The starting design is a 72-residue helical minibinder against phosphoglycolate phosphatase from Alphaproteobacteria. Its first and fourth helices and its tail lie mainly against target helices, while its middle meets a loop near the target's C-terminus. All structures and binding outcomes here come from computation, not experiment.

Target: MALPRAILFDLDDTLIRAYAQPEEAWRRLLGSFAEPLDAPDAAAIERVRVAVMDEARTLWIDQVAAAKWRLDIPGARRLSTRRALARLGYDDEALADRIADAFTEMRRQEYRLYPDAHATVDALRQAGVKLALVTNGASATQRAKIERFDLAHRFEHIQIEGEFGQGKPELAVYRHALERLGCEAGDAWMVGDNYEWEVVAPQKLGMCGVWYDPFDAGVPATATARPTRIIKRLGELVE

Starting design: MMFTQEQRVELLKLAFAVQTEHNAGKDAKENEKAFKKAFKKASGLNFDDFAKNFDRPEEAYIQLMRILGIQF

Folding the sequences together gives this model.
């Protein structure tokens, strides 16, 4: 398939990912708080882990709430942790905030590039493809990831929901990125792991939706659109 | 994956119920059956096929919940 004039890339779970599974990450972090939690054994730590992750599920299940909280993930984590500790009988919001903030920092340190992310992006740039990074989330959070993984100089345009004022899947998001690259939708691809945000929405504009499916989940039979292309490794974009 | 908001909420509730029962030491068979049925109806896919890409079954439920927007 011939390379396009432009590619819009997703950041999270497309170029970078969390290294450890959330359960293991929480278990390890909470173990380091065993003393202030008055947790005599692993079962006590596990009860706290279960409660924290349950409260996260409750908070994020509502899409309206999720749209708000994705602009303040550290705050959402404080809220979930406060609720979890309260449920378990801890009367200590300061401890909950310390735990939540420590997890946020640990999680930030656990992000890694997908192995072929830099090589793929660099090869596309060398081929003359105009590149934009288009990511939801808060400015400070996303800028920190971009800086840490040396991504800023690799993209002509970086667009973050918390800076632009709108996030995927709003069509204005893709239009603005295309305008900044000086390209038409029909000459551009959107690459990412979220089917709705990186396939369905951009294809409404005539973009090529490239679905990154590293887990081989497959396209749902009920999908309203088929992705133009499916990849399991980023390097497929240049092969 | 592409799901309606109703499908997304149903799948999250069922996945949450499965994990809640599993964490309580229960077998979760009824909720697992309901979840797999809802997943098949919404996606046309078998959850067991998705899950075979993970080392442990709970990882598959966790990854699906992340795909559906949960931030752990």
């Amino acid at each position: 398939m011939a390379l396009p004039r432009a590619i819009l890339f997703d950041l999270d779970d497309t170029l970078i990912r969390a290294y450890a599974q959330p359960e293991e990450a929480w278990r390890r972090l909470l173990g380091s708080f065993a003393e202030p939690l008055d947790a005599p054994d692993a079962a006590a730590i596990e009860r706290v882990r279960v409660a924290v992750m349950d409260e996260a599920r409750t908070l994020w299940i509502d899409q309206v709430a999720a749209a708000k909280w994705r602009l303040d993930i550290p705050g959402a984590r404080r809220l979930s942790t406060r609720r979890a500790l309260a449920r378990l009988g801890y009367d200590d919001e300061a401890l909950a905030d310390r735990i939540a903030d420590a997890f946020t920092e640990m999680r930030r340190q656990e992000y890694r590039l997908y192995p072929d992310a830099h090589a793929t992006v660099d090869a596309l740039r060398q081929a003359g493809v105009k590149l934009a990074l288009v990511t939801n989330g808060a400015s400070a959070t996303q800028r920190a990831k971009i800086e840490r993984f040396d991504l800023a100089h690799r993209f002509e345009h970086i667009q973050i929901e918390g800076e632009f004022g709108q996030g995927k899947p709003e069509l204005a998001v893709y239009r603005h990125a295309l305008e900044r690259l000086g390209c038409e939708a029909g000459d551009a691809w959107m690459v990412g792991d979220n089917y709705e945000w990186e396939v369905v929405a951009p294809q409404k504009l005539g973009m090529c939706g490239v679905w990154y499916d590293p887990f081989d989940a497959g396209v749902p039979a009920t999908a309203t659109a088929r992705p133009t292309r499916i990849i399991k490794r980023l390097g497929e974009l240049v092969e | 994956m592409m799901f309606t908001q109703e499908q997304r909420v149903e799948l999250l509730k069922l996945a949450f119920a499965v994990q809640t029962e599993h964490n309580a030491g229960k077998d979760a068979k009824e909720n697992e059956k309901a979840f797999k049925k809802a997943f098949k109806k919404a996606s046309g896919l078998n959850f067991d096929d998705f899950a075979k890409n993970f080392d442990r079954p709970e990882e598959a439920y966790i990854q699906l919940m992340r795909i559906l927007g949960i931030q752990f």

Each mutant is compared with the baseline, the best design so far. Substitutions are always in the binder.

Ile67Val shortens a fourth-helix residue with no stable target contact. Were the binder to take it on, the predicted result would be a loss of binding. Val67 cannot be placed reliably, so contacts offer no explanation.

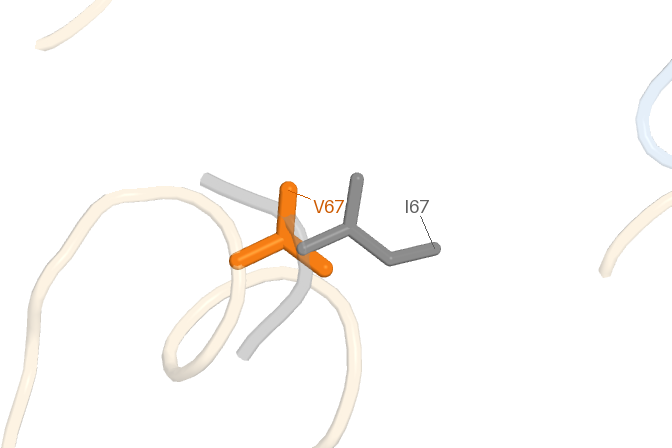
Ile67Val, with no target residue near enough to draw; close-ups show old side chains gray, new ones orange and target residues blue. Only one of the repeated predictions is pictured each time, with dashes for its possible hydrogen bonds; the description keeps to bonds found in a majority of the models.

Phe39Tyr adds a hydroxyl to a second-helix ring that makes no lasting target contact. It is predicted to render the binder far more potent, and becomes the baseline. Tyr39 only grazes target Ala217, too little to explain the gain.

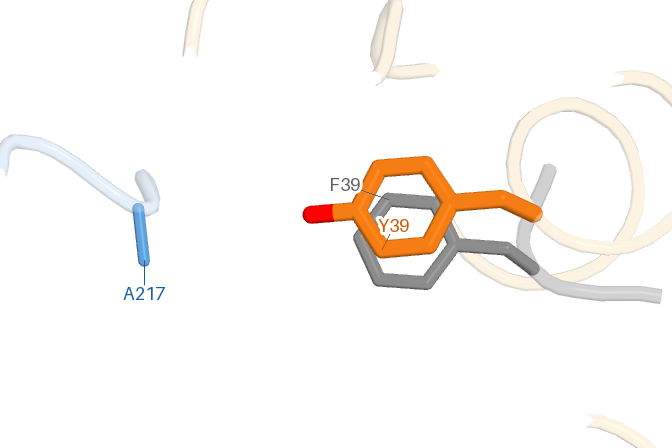
Phe39Tyr beside target Ala217.

Ile70Val trims a tail residue resting on target Arg57, Trp60 and Ile61. Against the baseline, modelled binding is weaker. Val70 reaches only Trp60, suggesting that the extra methyl helps span this patch.

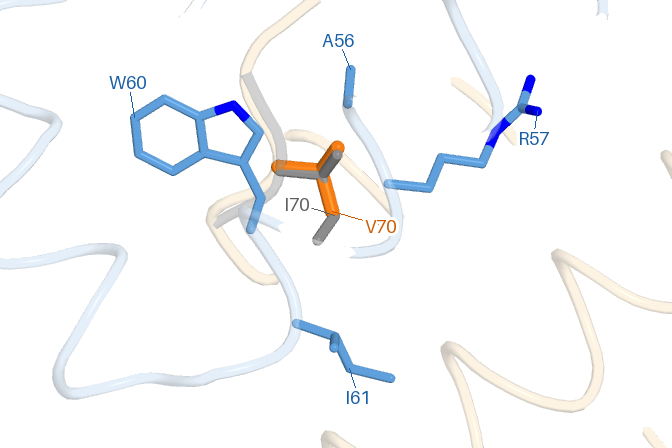
Ile70Val with target Ala56, Arg57, Trp60 and Ile61.

Met2Glu puts an acid where methionine lies against target Tyr195, Trp211 and Pro220. This mutant is expected to be less able to bind. Glu2 keeps Tyr195, meets target Val200 and hydrogen-bonds to target Thr224, which apparently cannot repay the lost nonpolar packing.

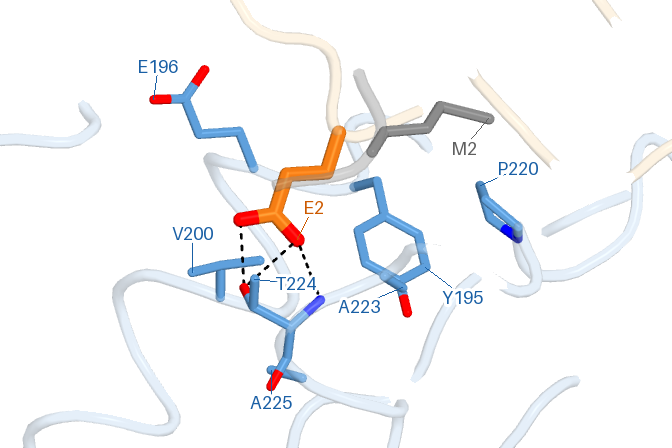
Met2Glu with target Tyr195, Val200, Pro220 and Thr224.

Met65Trp enlarges a fourth-helix residue touching target Arg57. Were it adopted, predicted binding would fall. Trp65 contacts target Met53 instead; despite added contacts elsewhere, the rigid ring may fit less well than flexible methionine.

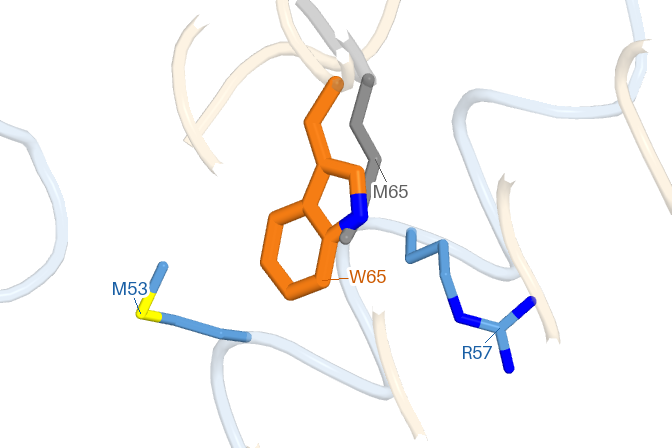
Met65Trp with target Met53 and Arg57.

Glu59Thr removes a fourth-helix charge that touches target Gln21 and sits near target Glu24. It should leave predicted potency about equal, and is not kept. Thr59 hydrogen-bonds to target Glu23 and avoids the like-charge pairing, but lost first-helix contacts may offset this.

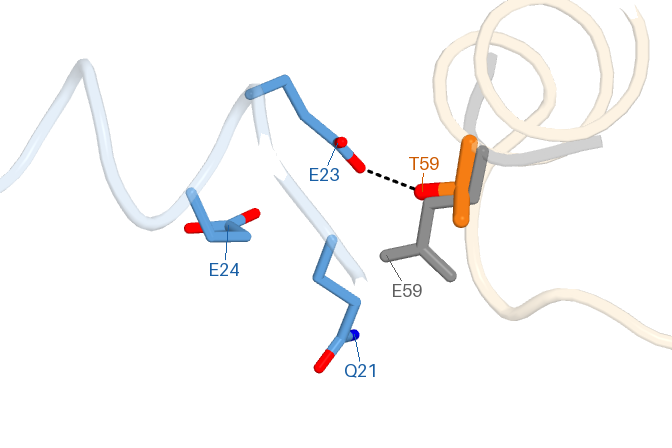
Glu59Thr with target Gln21, Glu23 and Glu24.

Arg66Lys changes the fourth-helix residue that forms a salt bridge with target Asp13. Computed binding versus the baseline: roughly equivalent, so arginine stays. Lys66 makes the same bridge, suggesting that either positive side chain serves.

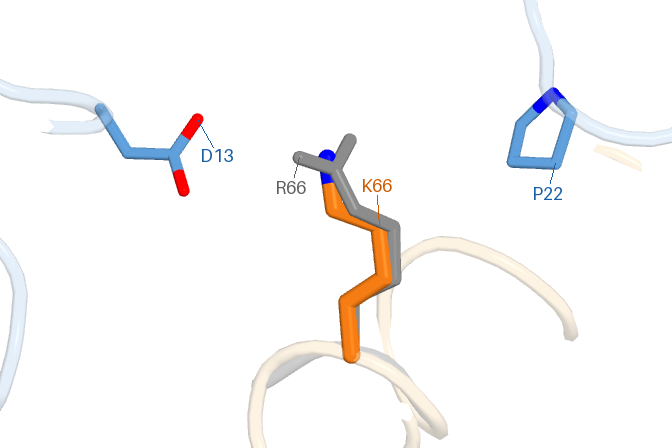
Arg66Lys with target Asp13 and Pro22.

Arg8Glu reverses a first-helix charge; the arginine touches target Gln63 and hydrogen-bonds to the backbone of target Trp60 and Ile61. The mutant is predicted to bind less well. Glu8 has no stable target partner, probably because a carboxylate cannot donate hydrogen bonds to backbone carbonyls.

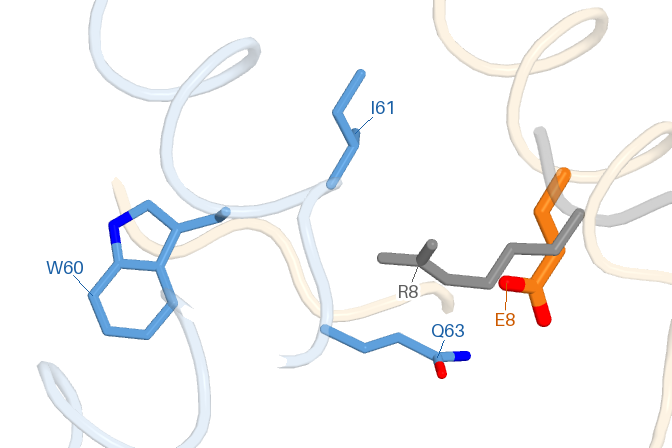
Arg8Glu with target Trp60, Ile61 and Gln63.

Tyr39Leu replaces the ring that brushes target Ala217. Were the binder to carry it, a large loss of binding would be expected. Leu39 makes no steady target contact. Since phenylalanine and leucine both fare far worse, the hydroxyl-bearing ring may help set the binder's own shape.

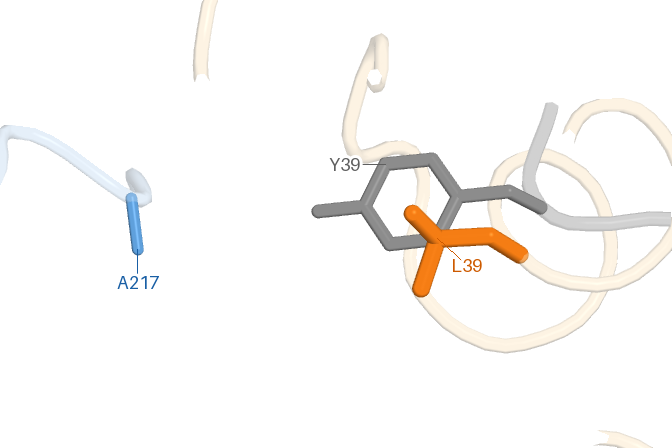
Tyr39Leu beside target Ala217.

Ser43Ile adds bulk where the second helix meets target Pro220 and forms a backbone-to-backbone hydrogen bond with target Ala221. It is predicted to make the binder far less potent. Ile43 retains Pro220 but loses the bond, perhaps because its branched side chain holds the backbones apart.

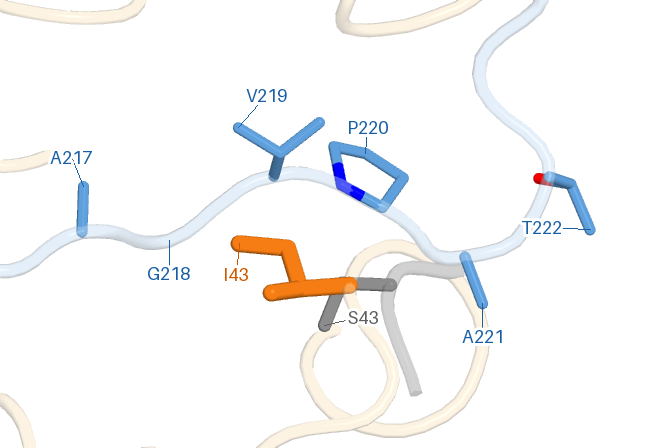
Ser43Ile with the target loop from Ala217 to Thr222.

Met2Lys brings a positive charge to the position contacting target Tyr195, Trp211 and Pro220. Against the baseline, computed binding is far weaker. Lys2 merely skims target Thr222, and binder Ala42 and Ser43 lose contacts with that loop. With both charges disfavored, this site appears to prefer a hydrophobic side chain.

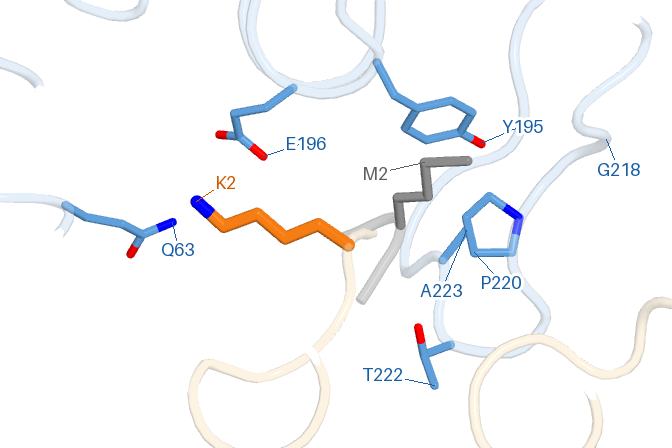
Met2Lys with target Tyr195, Pro220 and Thr222.

Leu45Lys places a charge on a binder loop residue lying against target Gly218. The mutant is expected to be much less able to bind. Lys45 still touches Gly218, but binder Ala42 loses its hydrogen bond to target Thr222, and binder Ser43 its packing against target Pro220. Leucine probably helps seat this whole segment.

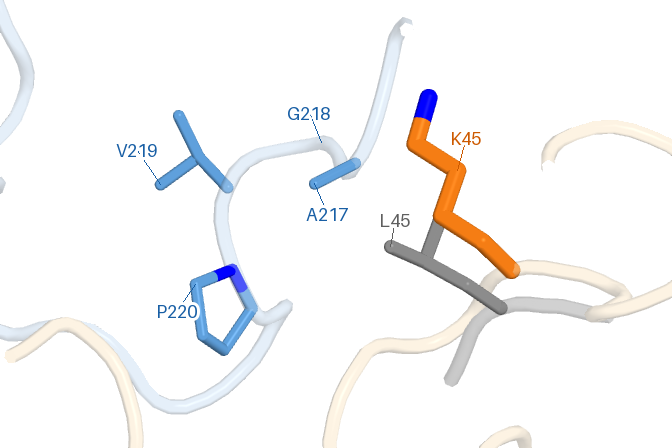
Leu45Lys with the target loop from Ala217 to Pro220.

Leu12Ser puts a small polar residue where the first helix leans on target Ile61. Were the binder to take it on, predicted binding would improve, and it joins Tyr39 in the baseline. Ser12 keeps Ile61 and both touches and hydrogen-bonds to target Arg57. Binder Gln5 and Arg8 gain contacts with Ile61, so the helix may settle more favorably, although some other contacts are lost.

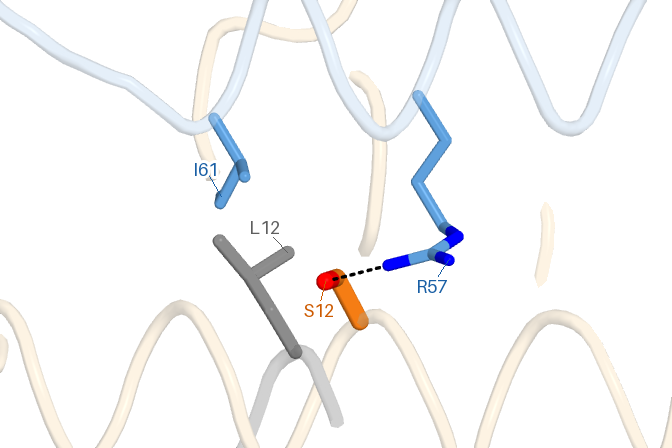
Leu12Ser with target Arg57 and Ile61.

Arg56Gln neutralizes a binder loop residue salt-bridged to target Glu24. It leaves modelled potency about the same and is not carried forward. Gln56 has no persistent target contact, so the bridge seems to contribute little.

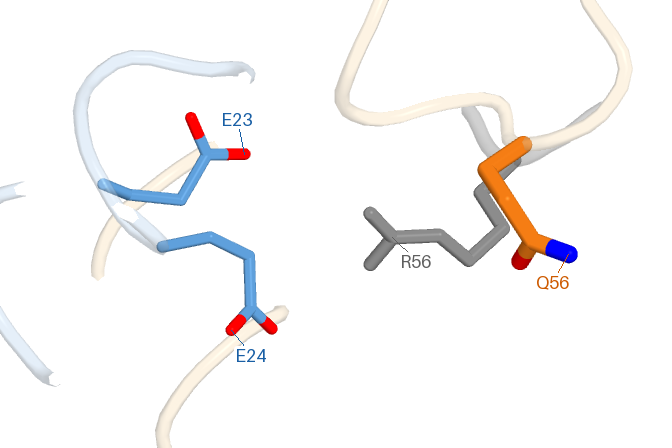
Arg56Gln with target Glu23 and Glu24.

Ile67Val returns on the Phe39Tyr+Leu12Ser baseline, where the isoleucine just reaches target Ala217. Predicted binding versus this baseline: about equivalent, and isoleucine stays. Val67 loses that light contact. Its earlier cost may therefore depend on the surrounding sequence.

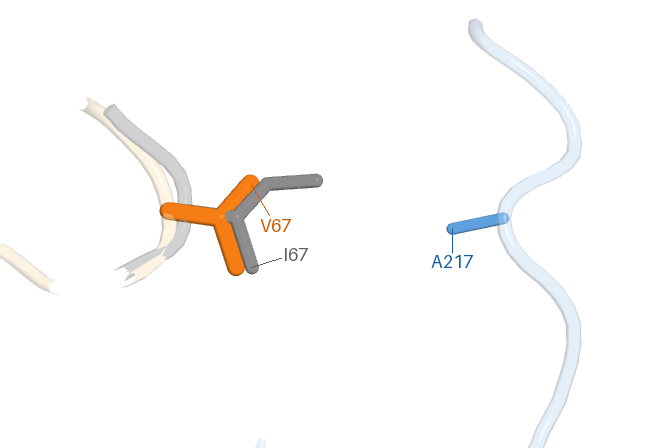
Ile67Val beside target Ala217.

The best design of the series is Phe39Tyr+Leu12Ser, which has a confidently modelled interface and is predicted to bind far better than the start.

Its sequence: MMFTQEQRVELSKLAFAVQTEHNAGKDAKENEKAFKKAYKKASGLNFDDFAKNFDRPEEAYIQLMRILGIQF

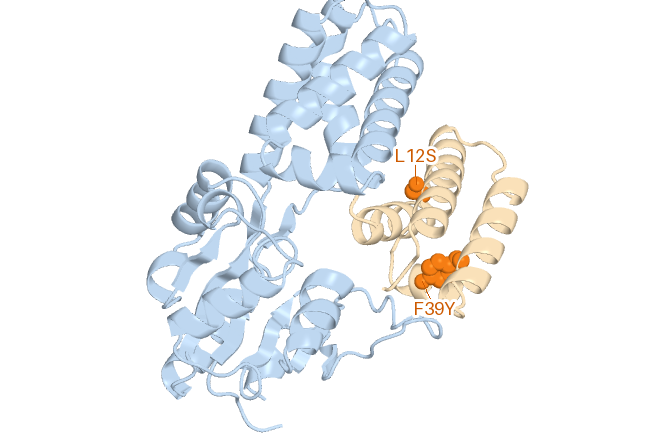
The whole final complex, with the target pale blue, the binder pale orange and binder Ser12 and Tyr39 as orange spheres.

The predictions favor a binder that holds two main regions of this target. At target Arg57, Trp60 and Ile61, they favor a hydrogen-bond donor like arginine at binder position 8, a small polar serine at 12, methionine over tryptophan at 65 and isoleucine over valine at 70. Around target Tyr195, Trp211 and the loop from Phe215 to Thr224, they favor hydrophobic side chains at binder positions 2 and 45, and a small residue at 43 that preserves the backbone hydrogen bond. Tyrosine is strongly preferred at 39 despite scant contact.

Elsewhere, arginine or lysine at binder position 66 pairs with target Asp13, and 56 and 59 tolerate the neutral replacements tried. The predictions argue most against charge at 2, lysine at 45, branched bulk at 43 and loss of Tyr39, and also against an acid at 8.